# Side-chain edits in a minibinder against the DnaJ J domain

## The starting design

The starting design is a helical minibinder of 80 residues, modelled against a mostly helical surface on the J domain of the chaperone protein DnaJ from Helicobacter pylori.

Target sequence: SYYEILEVEKHSNQETIKKSYRKLALKYHPDRNAGDKEAEEKFKLINEAYGVLSDEKKRALYDRYG

Starting binder sequence: SKKMQRKLKKLAQLVKDTVPEIDGGEVDYDGILKVFEGARRKPAKKLENLIVSIAKTLLGPQFSKKDEKKVRRKARKILQ

Predicted structure:
Amino acid sequence: SYYEILEVEKHSNQETIKKSYRKLALKYHPDRNAGDKEAEEKFKLINEAYGVLSDEKKRALYDRYG
Amino acid sequence: SKKMQRKLKKLAQLVKDTVPEIDGGEVDYDGILKVFEGARRKPAKKLENLIVSIAKTLLGPQFSKKDEKKVRRKARKILQ
């Protein structure tokens, strides 16, 4: 789930989601992980998850239709 | 080099100062510095683009075109 990808609980507020996203986006940034295909894929998933969970409407749809 | 390391620290500090000014949220200076250290061999223009990319990642839509212009100007001074 997107919640597992961002390492947060399903009921987490937007501040918690943003804080975890920022930590993970820096950790898995391509320039810190050059040539690591697993880290590259995780970075893509982290950005996808945040794109949904950071937007109230998209998050509500994800929670409902997942 | 020590000169490049000082520039990378200044770029990381620029991001750390910029993010809270715009959205009040804190960012991890060491995490930002490590991104720049991973890119240390890139030419100055690519480092300028990187600082903007990091700011966009951390701030999303709150990072305006006006904010981007300011950050680029400051980054160019650091990198000269």

From the binder's first helix, D23 forms salt bridges with target K18 and R22, and V27 in the following loop rests against that same arginine. The second helix places I32 on target L26, V35 on target H29 and R32, and A39 on target D31. Binder K34 lies against target R32 despite their shared positive charge, while binder K42, in a loop, pairs with target D31. In the third helix, T57 meets target Y21, and L58 contacts target R22 through packing and a backbone hydrogen bond.

All structures and binding effects described here are computed estimates that await experimental confirmation. Each design is made from, and compared with, the best one so far, called the reference.

## D28V

Binder D28, a loop residue, only grazes target L26. When it becomes valine, computed binding goes down, and the starting design remains the reference. V28 makes no better contact with the leucine, although binder D23 gains packing against target K19. These contacts do not explain the loss; possibly a β-branched residue suits the loop less well than aspartate.

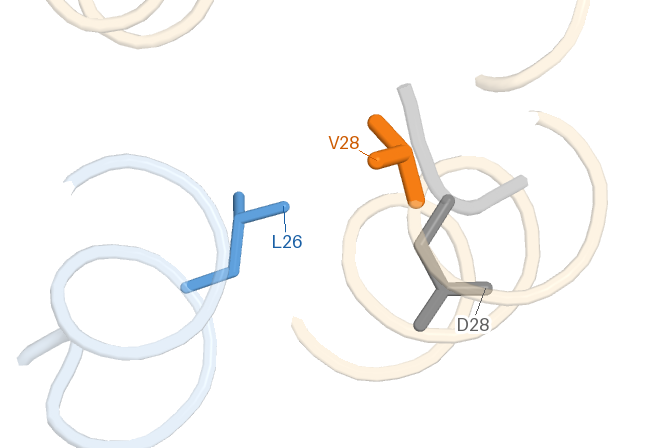
D28V beside target L26, with the old side chain in gray, the new one in orange and target residues in blue. Only one of the repeated predictions is pictured each time, with dashes for its possible hydrogen bonds; the discussion ignores those that don't recur across predictions.

## D23W/V35N/T57F

This design replaces binder D23, which bridges to target K18 and R22, binder V35, which lies on target H29 and R32, and binder T57, which touches target Y21. The modelled interface deteriorates severely. No reliable bound arrangement emerges, so new contacts cannot be assigned. Loss of the salt bridges is a plausible contributor, but the effects of the edits cannot be separated.

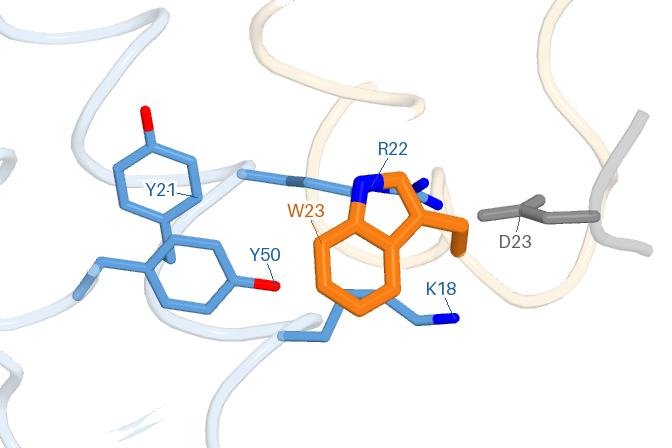
D23W, with the variant laid onto the reference pose, near target K18, Y21, R22 and Y50.

## I32W

In the binder's second helix, tryptophan replaces I32, which sits against target L26. Predicted binding is greatly reduced, and the binder's position on the target becomes uncertain. Both residues are hydrophobic, so the likely difficulty is fitting a broad indole ring into the space occupied by isoleucine.

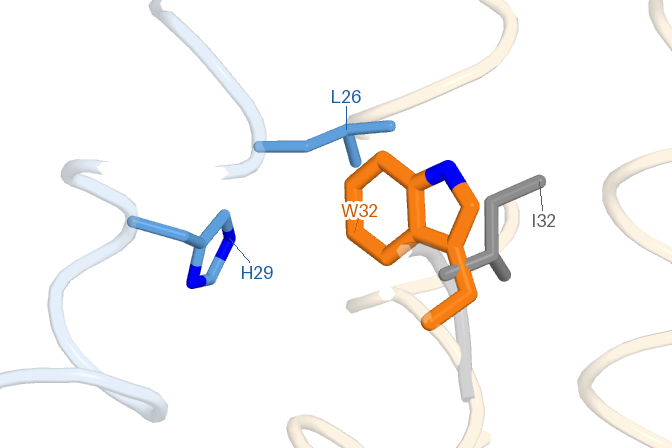
I32W, with the variant superimposed on the reference pose, beside target L26 and H29.

## L58A

Binder L58, which lies against target R22 and makes a backbone hydrogen bond to it, is shortened to alanine. The edit is predicted to weaken binding sharply, leaving no well-defined complex. Alanine retains the same backbone groups, which suggests that the leucine side chain is needed to seat this part of the third helix.

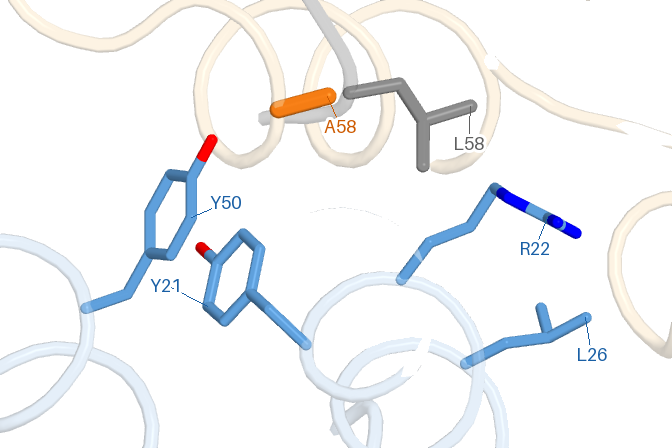
L58A with target Y21, R22, L26 and Y50.

## G31A

Binder G31, in the second helix, has only marginal contact with target L26 and R32. With alanine here, computed binding goes up, and G31A is carried forward in the new reference. The added methyl group rests on target L26. It probably fills a small hydrophobic gap, and alanine's greater helix propensity may also steady the binder.

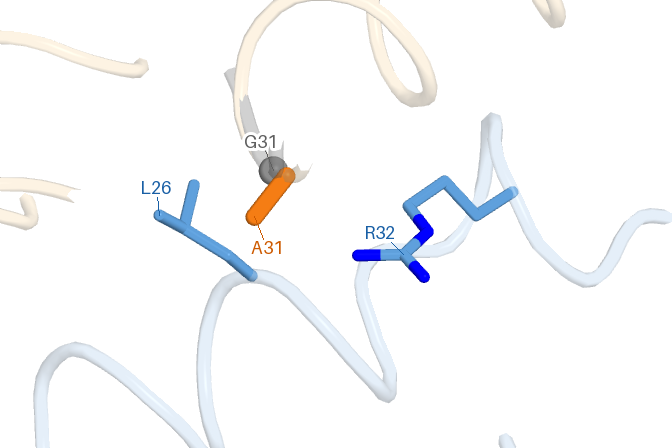
G31A next to target L26 and R32.

## D23Q

Glutamine replaces binder D23, the salt-bridge partner of target K18 and R22. Computed binding falls steeply. Q23 makes a hydrogen bond to target R22, but the salt bridges are gone. A neutral amide appears to be a poor substitute for a carboxylate facing this basic patch.

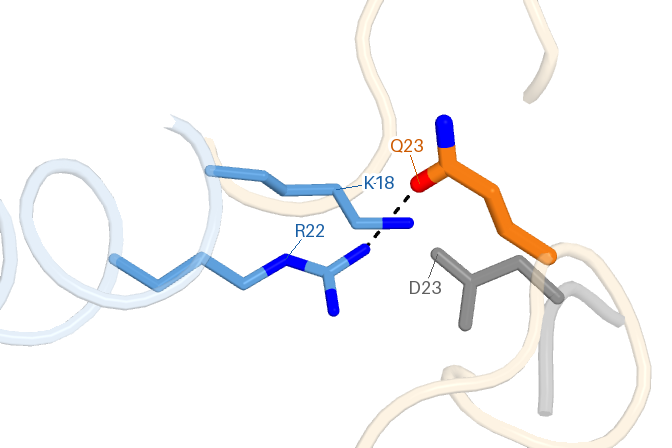
D23Q facing target K18 and R22.

## D23E

The same binder aspartate, paired with target K18 and R22, is lengthened to glutamate. Predicted binding is reduced, though less than with glutamine. E23 preserves the salt bridges, so charge alone does not account for the preference. The extra methylene may impose a less favorable geometry or add flexibility that must be given up on binding.

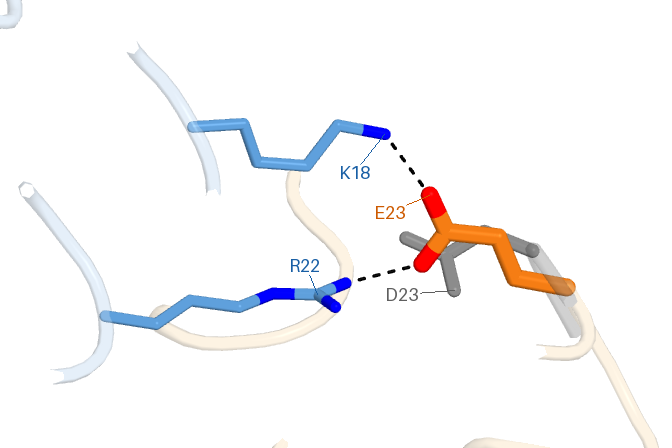
D23E facing target K18 and R22.

## V35I

Binder V35, nestled against target H29 and R32, is enlarged to isoleucine. The modelled interface deteriorates markedly. I35 nevertheless keeps those partners and reaches target L26, while binder L50 gains contact with target D31. The contacts offer no clear explanation, although the larger residue may shift the helices away from a better fit.

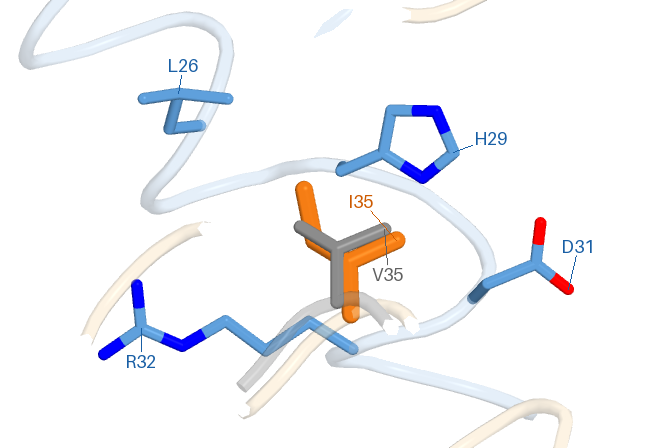
V35I among target L26, H29, D31 and R32.

## A31F

Phenylalanine takes the place of binder A31, whose methyl group meets target L26. This is predicted to weaken binding greatly, and the binder can no longer be placed with confidence. A space that accepts a methyl group probably cannot hold an aromatic ring without displacing the helix.

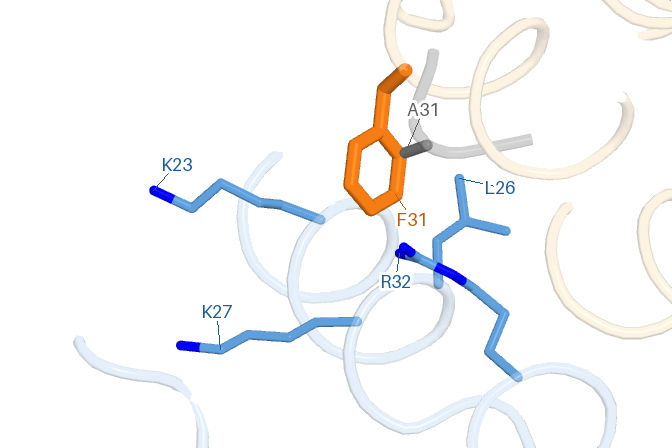
A31F with target K23, L26, K27 and R32.

## A31G/K46E/A75V

Binder A31, in contact with target L26, returns to glycine, alongside edits to K46 in the third helix and A75 in the fourth, neither of which touches the target consistently. Predicted binding is much reduced. G31 only brushes target L26 and R32, and binder E46 and V75 make no lasting target contact. Given the earlier G31A result, losing the methyl group likely explains part of the decline, while the share of the other edits is unknown.

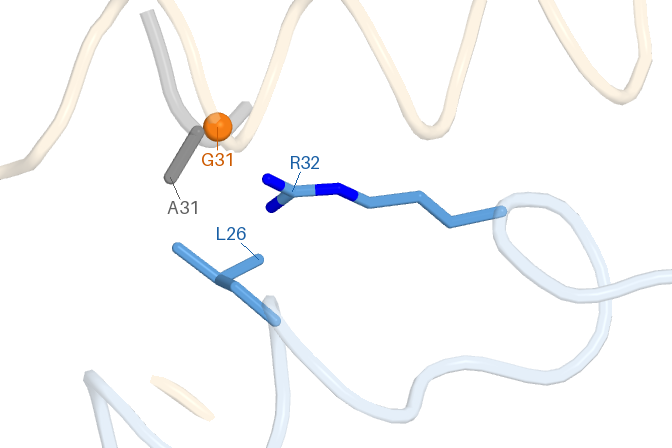
A31G beside target L26 and R32.

## K34Y

Binder K34 lies along target R32, placing like charges close together. With tyrosine in its place, computed binding goes down by a wide margin. Y34 still contacts the arginine, but target D31 loses its contact with binder A39 and gains one with binder L50. This exchange suggests a shift in the binder's seating that outweighs any relief of repulsion.

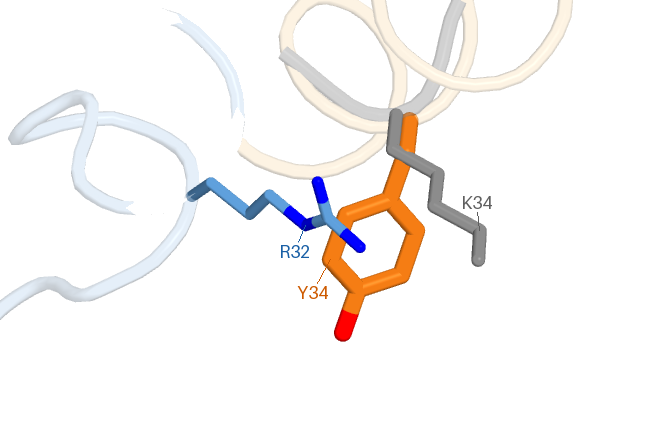
K34Y alongside target R32.

## K34V

Here the same binder lysine, next to target R32, becomes the much shorter valine. Again the modelled interface deteriorates severely. V34 stays against the arginine, target D31 once more trades binder A39 for L50, and binder T57 loses contact with target Y21. Since a large and a small uncharged residue behave alike, lysine's flexible, helix-compatible chain may help preserve the original seating.

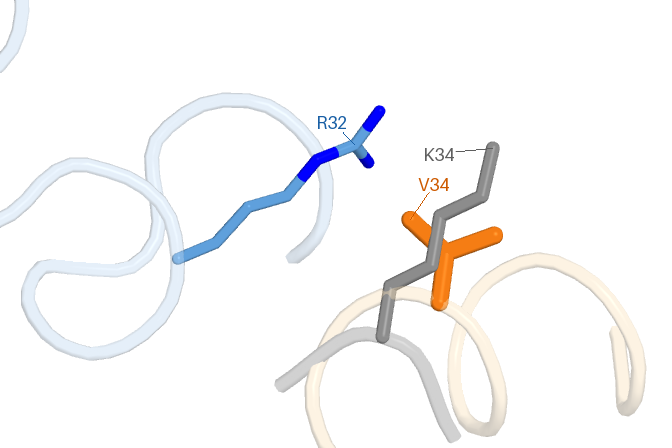
K34V alongside target R32.

## T57M

In the binder's third helix, methionine replaces T57, whose packing is limited to target Y21. The modelled interface improves, and the reference now carries G31A/T57M. M57 keeps target Y21 and extends to target A25, L26, H29 and F43. Its long, flexible side chain seems able to follow a largely hydrophobic surface beyond the reach of the short, polar threonine.

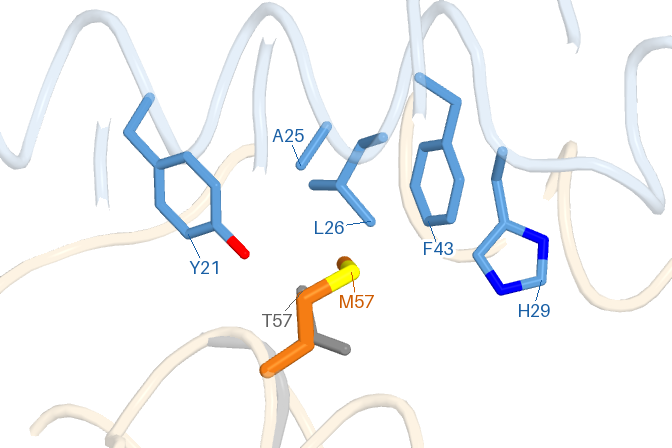
T57M among target Y21, A25, L26, H29 and F43.

## A31Y/L50R/L59Q

This design changes binder A31, which rests on target L26, and two leucines of the third helix: L50, lightly touching target H29 and D31, and L59, grazing target R22. Computed binding drops heavily.

Many new contacts nonetheless appear. Binder Y31 lies against target K23, L26, K27 and R32, binder R50 forms a salt bridge with target D31, and binder Q59 makes a backbone hydrogen bond to target K18. Binder P20 gains a backbone hydrogen bond to target R22, and binder I22 meets target E15 and K18. However, binder D23 loses its salt bridges and binder V35 separates from target R32. The binder appears to have shifted at the expense of more valuable interactions. A role for the bulky tyrosine would agree with A31F, but is not isolated here.

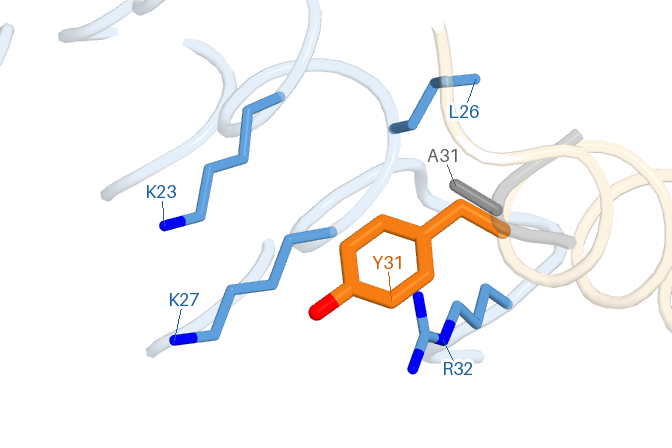
A31Y with target K23, L26, K27 and R32.

## A55L

Binder A55, a third-helix residue without persistent target contact, becomes leucine. Predicted binding is greatly reduced, and no dependable docking arrangement remains. Interface contacts cannot explain this. The alanine may occupy a tight space within the binder, where leucine would disturb the helices that present the binding surface.

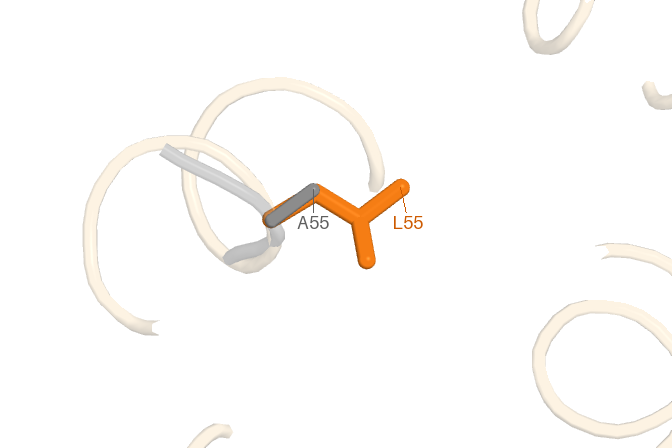
A55L, with the variant laid onto the reference pose and no target residue near enough to draw.

## D23K

Lysine reverses the charge of binder D23, which pairs with target K18 and R22. The edit is predicted to weaken binding. The salt bridges disappear, and binder K23 instead makes a backbone hydrogen bond to target E15. The penalty is milder than that of D23Q against an earlier reference, so charge alone does not order the variants. Losing aspartate's fit to the basic patch is the likely cost, perhaps partly offset by rearrangement.

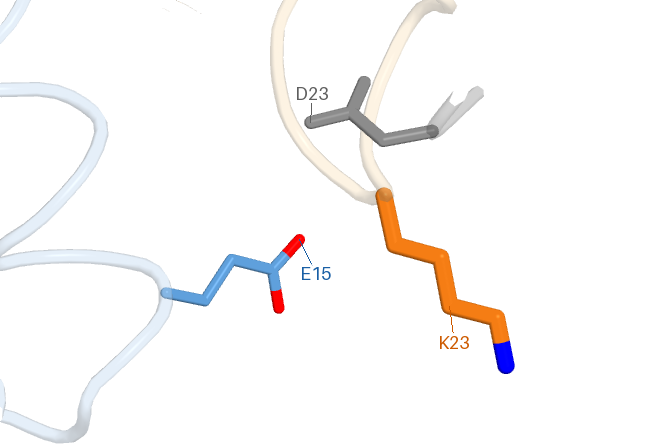
D23K near target E15, with the old binder laid onto the new pose.

## Q5M/P20K/Y29F

These edits affect Q5 and P20 in the binder's first helix and Y29 in its second, none of which holds a stable contact with the target. Predicted binding is improved, and all three edits join the reference. The new residues also lack sustained target contacts, so the gain has no direct explanation at the interface. Removing a helical proline or adjusting internal packing could help the fold, but no single edit can be credited.

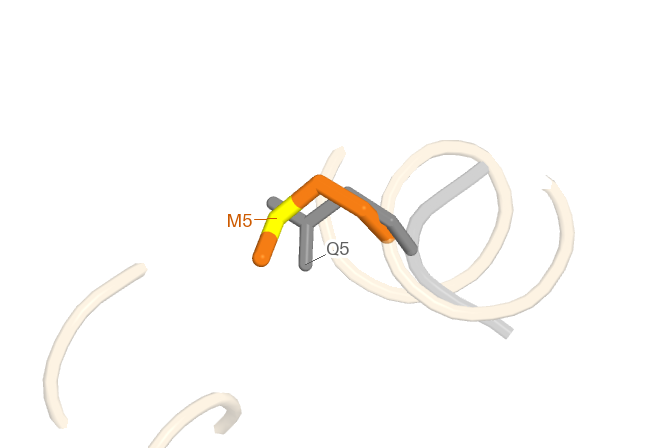
Q5M, with no target residue close enough to be shown.

## G38N/M57L/L58F

Binder G38, which skims target D31, becomes asparagine. Leucine replaces binder M57, which spans target Y21, A25, L26, H29 and F43, and phenylalanine replaces binder L58, which in this reference lies on target R22 and L26. Computed binding goes down, so the reference stands.

Binder N38 hydrogen-bonds to the backbone of target D31 and touches target R32. Binder F58 retains the leucine's packing partners and its backbone hydrogen bond to target R22, whereas binder L57 keeps only target F43. That reduced coverage is a plausible cause, although the edits are not tested separately.

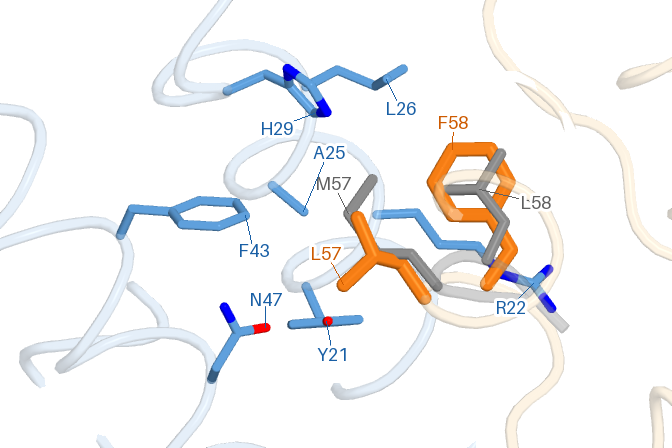
M57L/L58F with target Y21, R22, A25, L26, H29, F43 and N47.

## The final design: Q5M/P20K/Y29F/G31A/T57M

The best design overall combines G31A, T57M and Q5M/P20K/Y29F. Its predicted binding is greatly improved over the start, and its interface is modelled with confidence.

Final binder sequence: SKKMMRKLKKLAQLVKDTVKEIDGGEVDFDAILKVFEGARRKPAKKLENLIVSIAKMLLGPQFSKKDEKKVRRKARKILQ

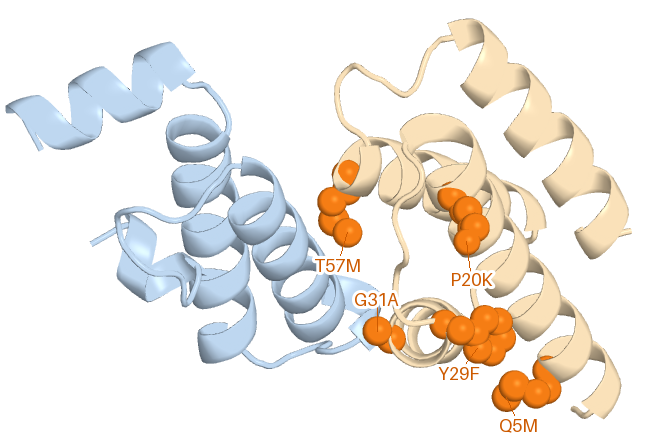
The whole final complex, with the target in pale blue, the binder in pale orange and side chains that differ from the start as orange spheres.

## What the predictions favor

The predictions favor closely fitted hydrophobic side chains around target L26, flanked by complementary charges. Methionine at binder position 57 covers the surface formed by target Y21, A25, L26, H29 and F43. Around it, the binder is best served by alanine at 31 and isoleucine at 32 against target L26, valine at 35 against target H29 and R32, and leucine at 58 against target R22 and L26.

On one flank, aspartate at binder position 23 pairs with target K18 and R22 and is preferred to glutamate, glutamine and lysine. On the other, binder K34 is preferred to tyrosine or valine despite neighboring target R32. Binder A39 and K42 engage target D31, although neither is tested by an edit.

The changes to avoid, according to these models, are aromatic bulk at binder positions 31 and 32, enlarging V35 or A55, trimming L58 and giving up the D23 salt bridges. Additional contacts are expected to help when they leave the existing seating intact, as with A31 and M57.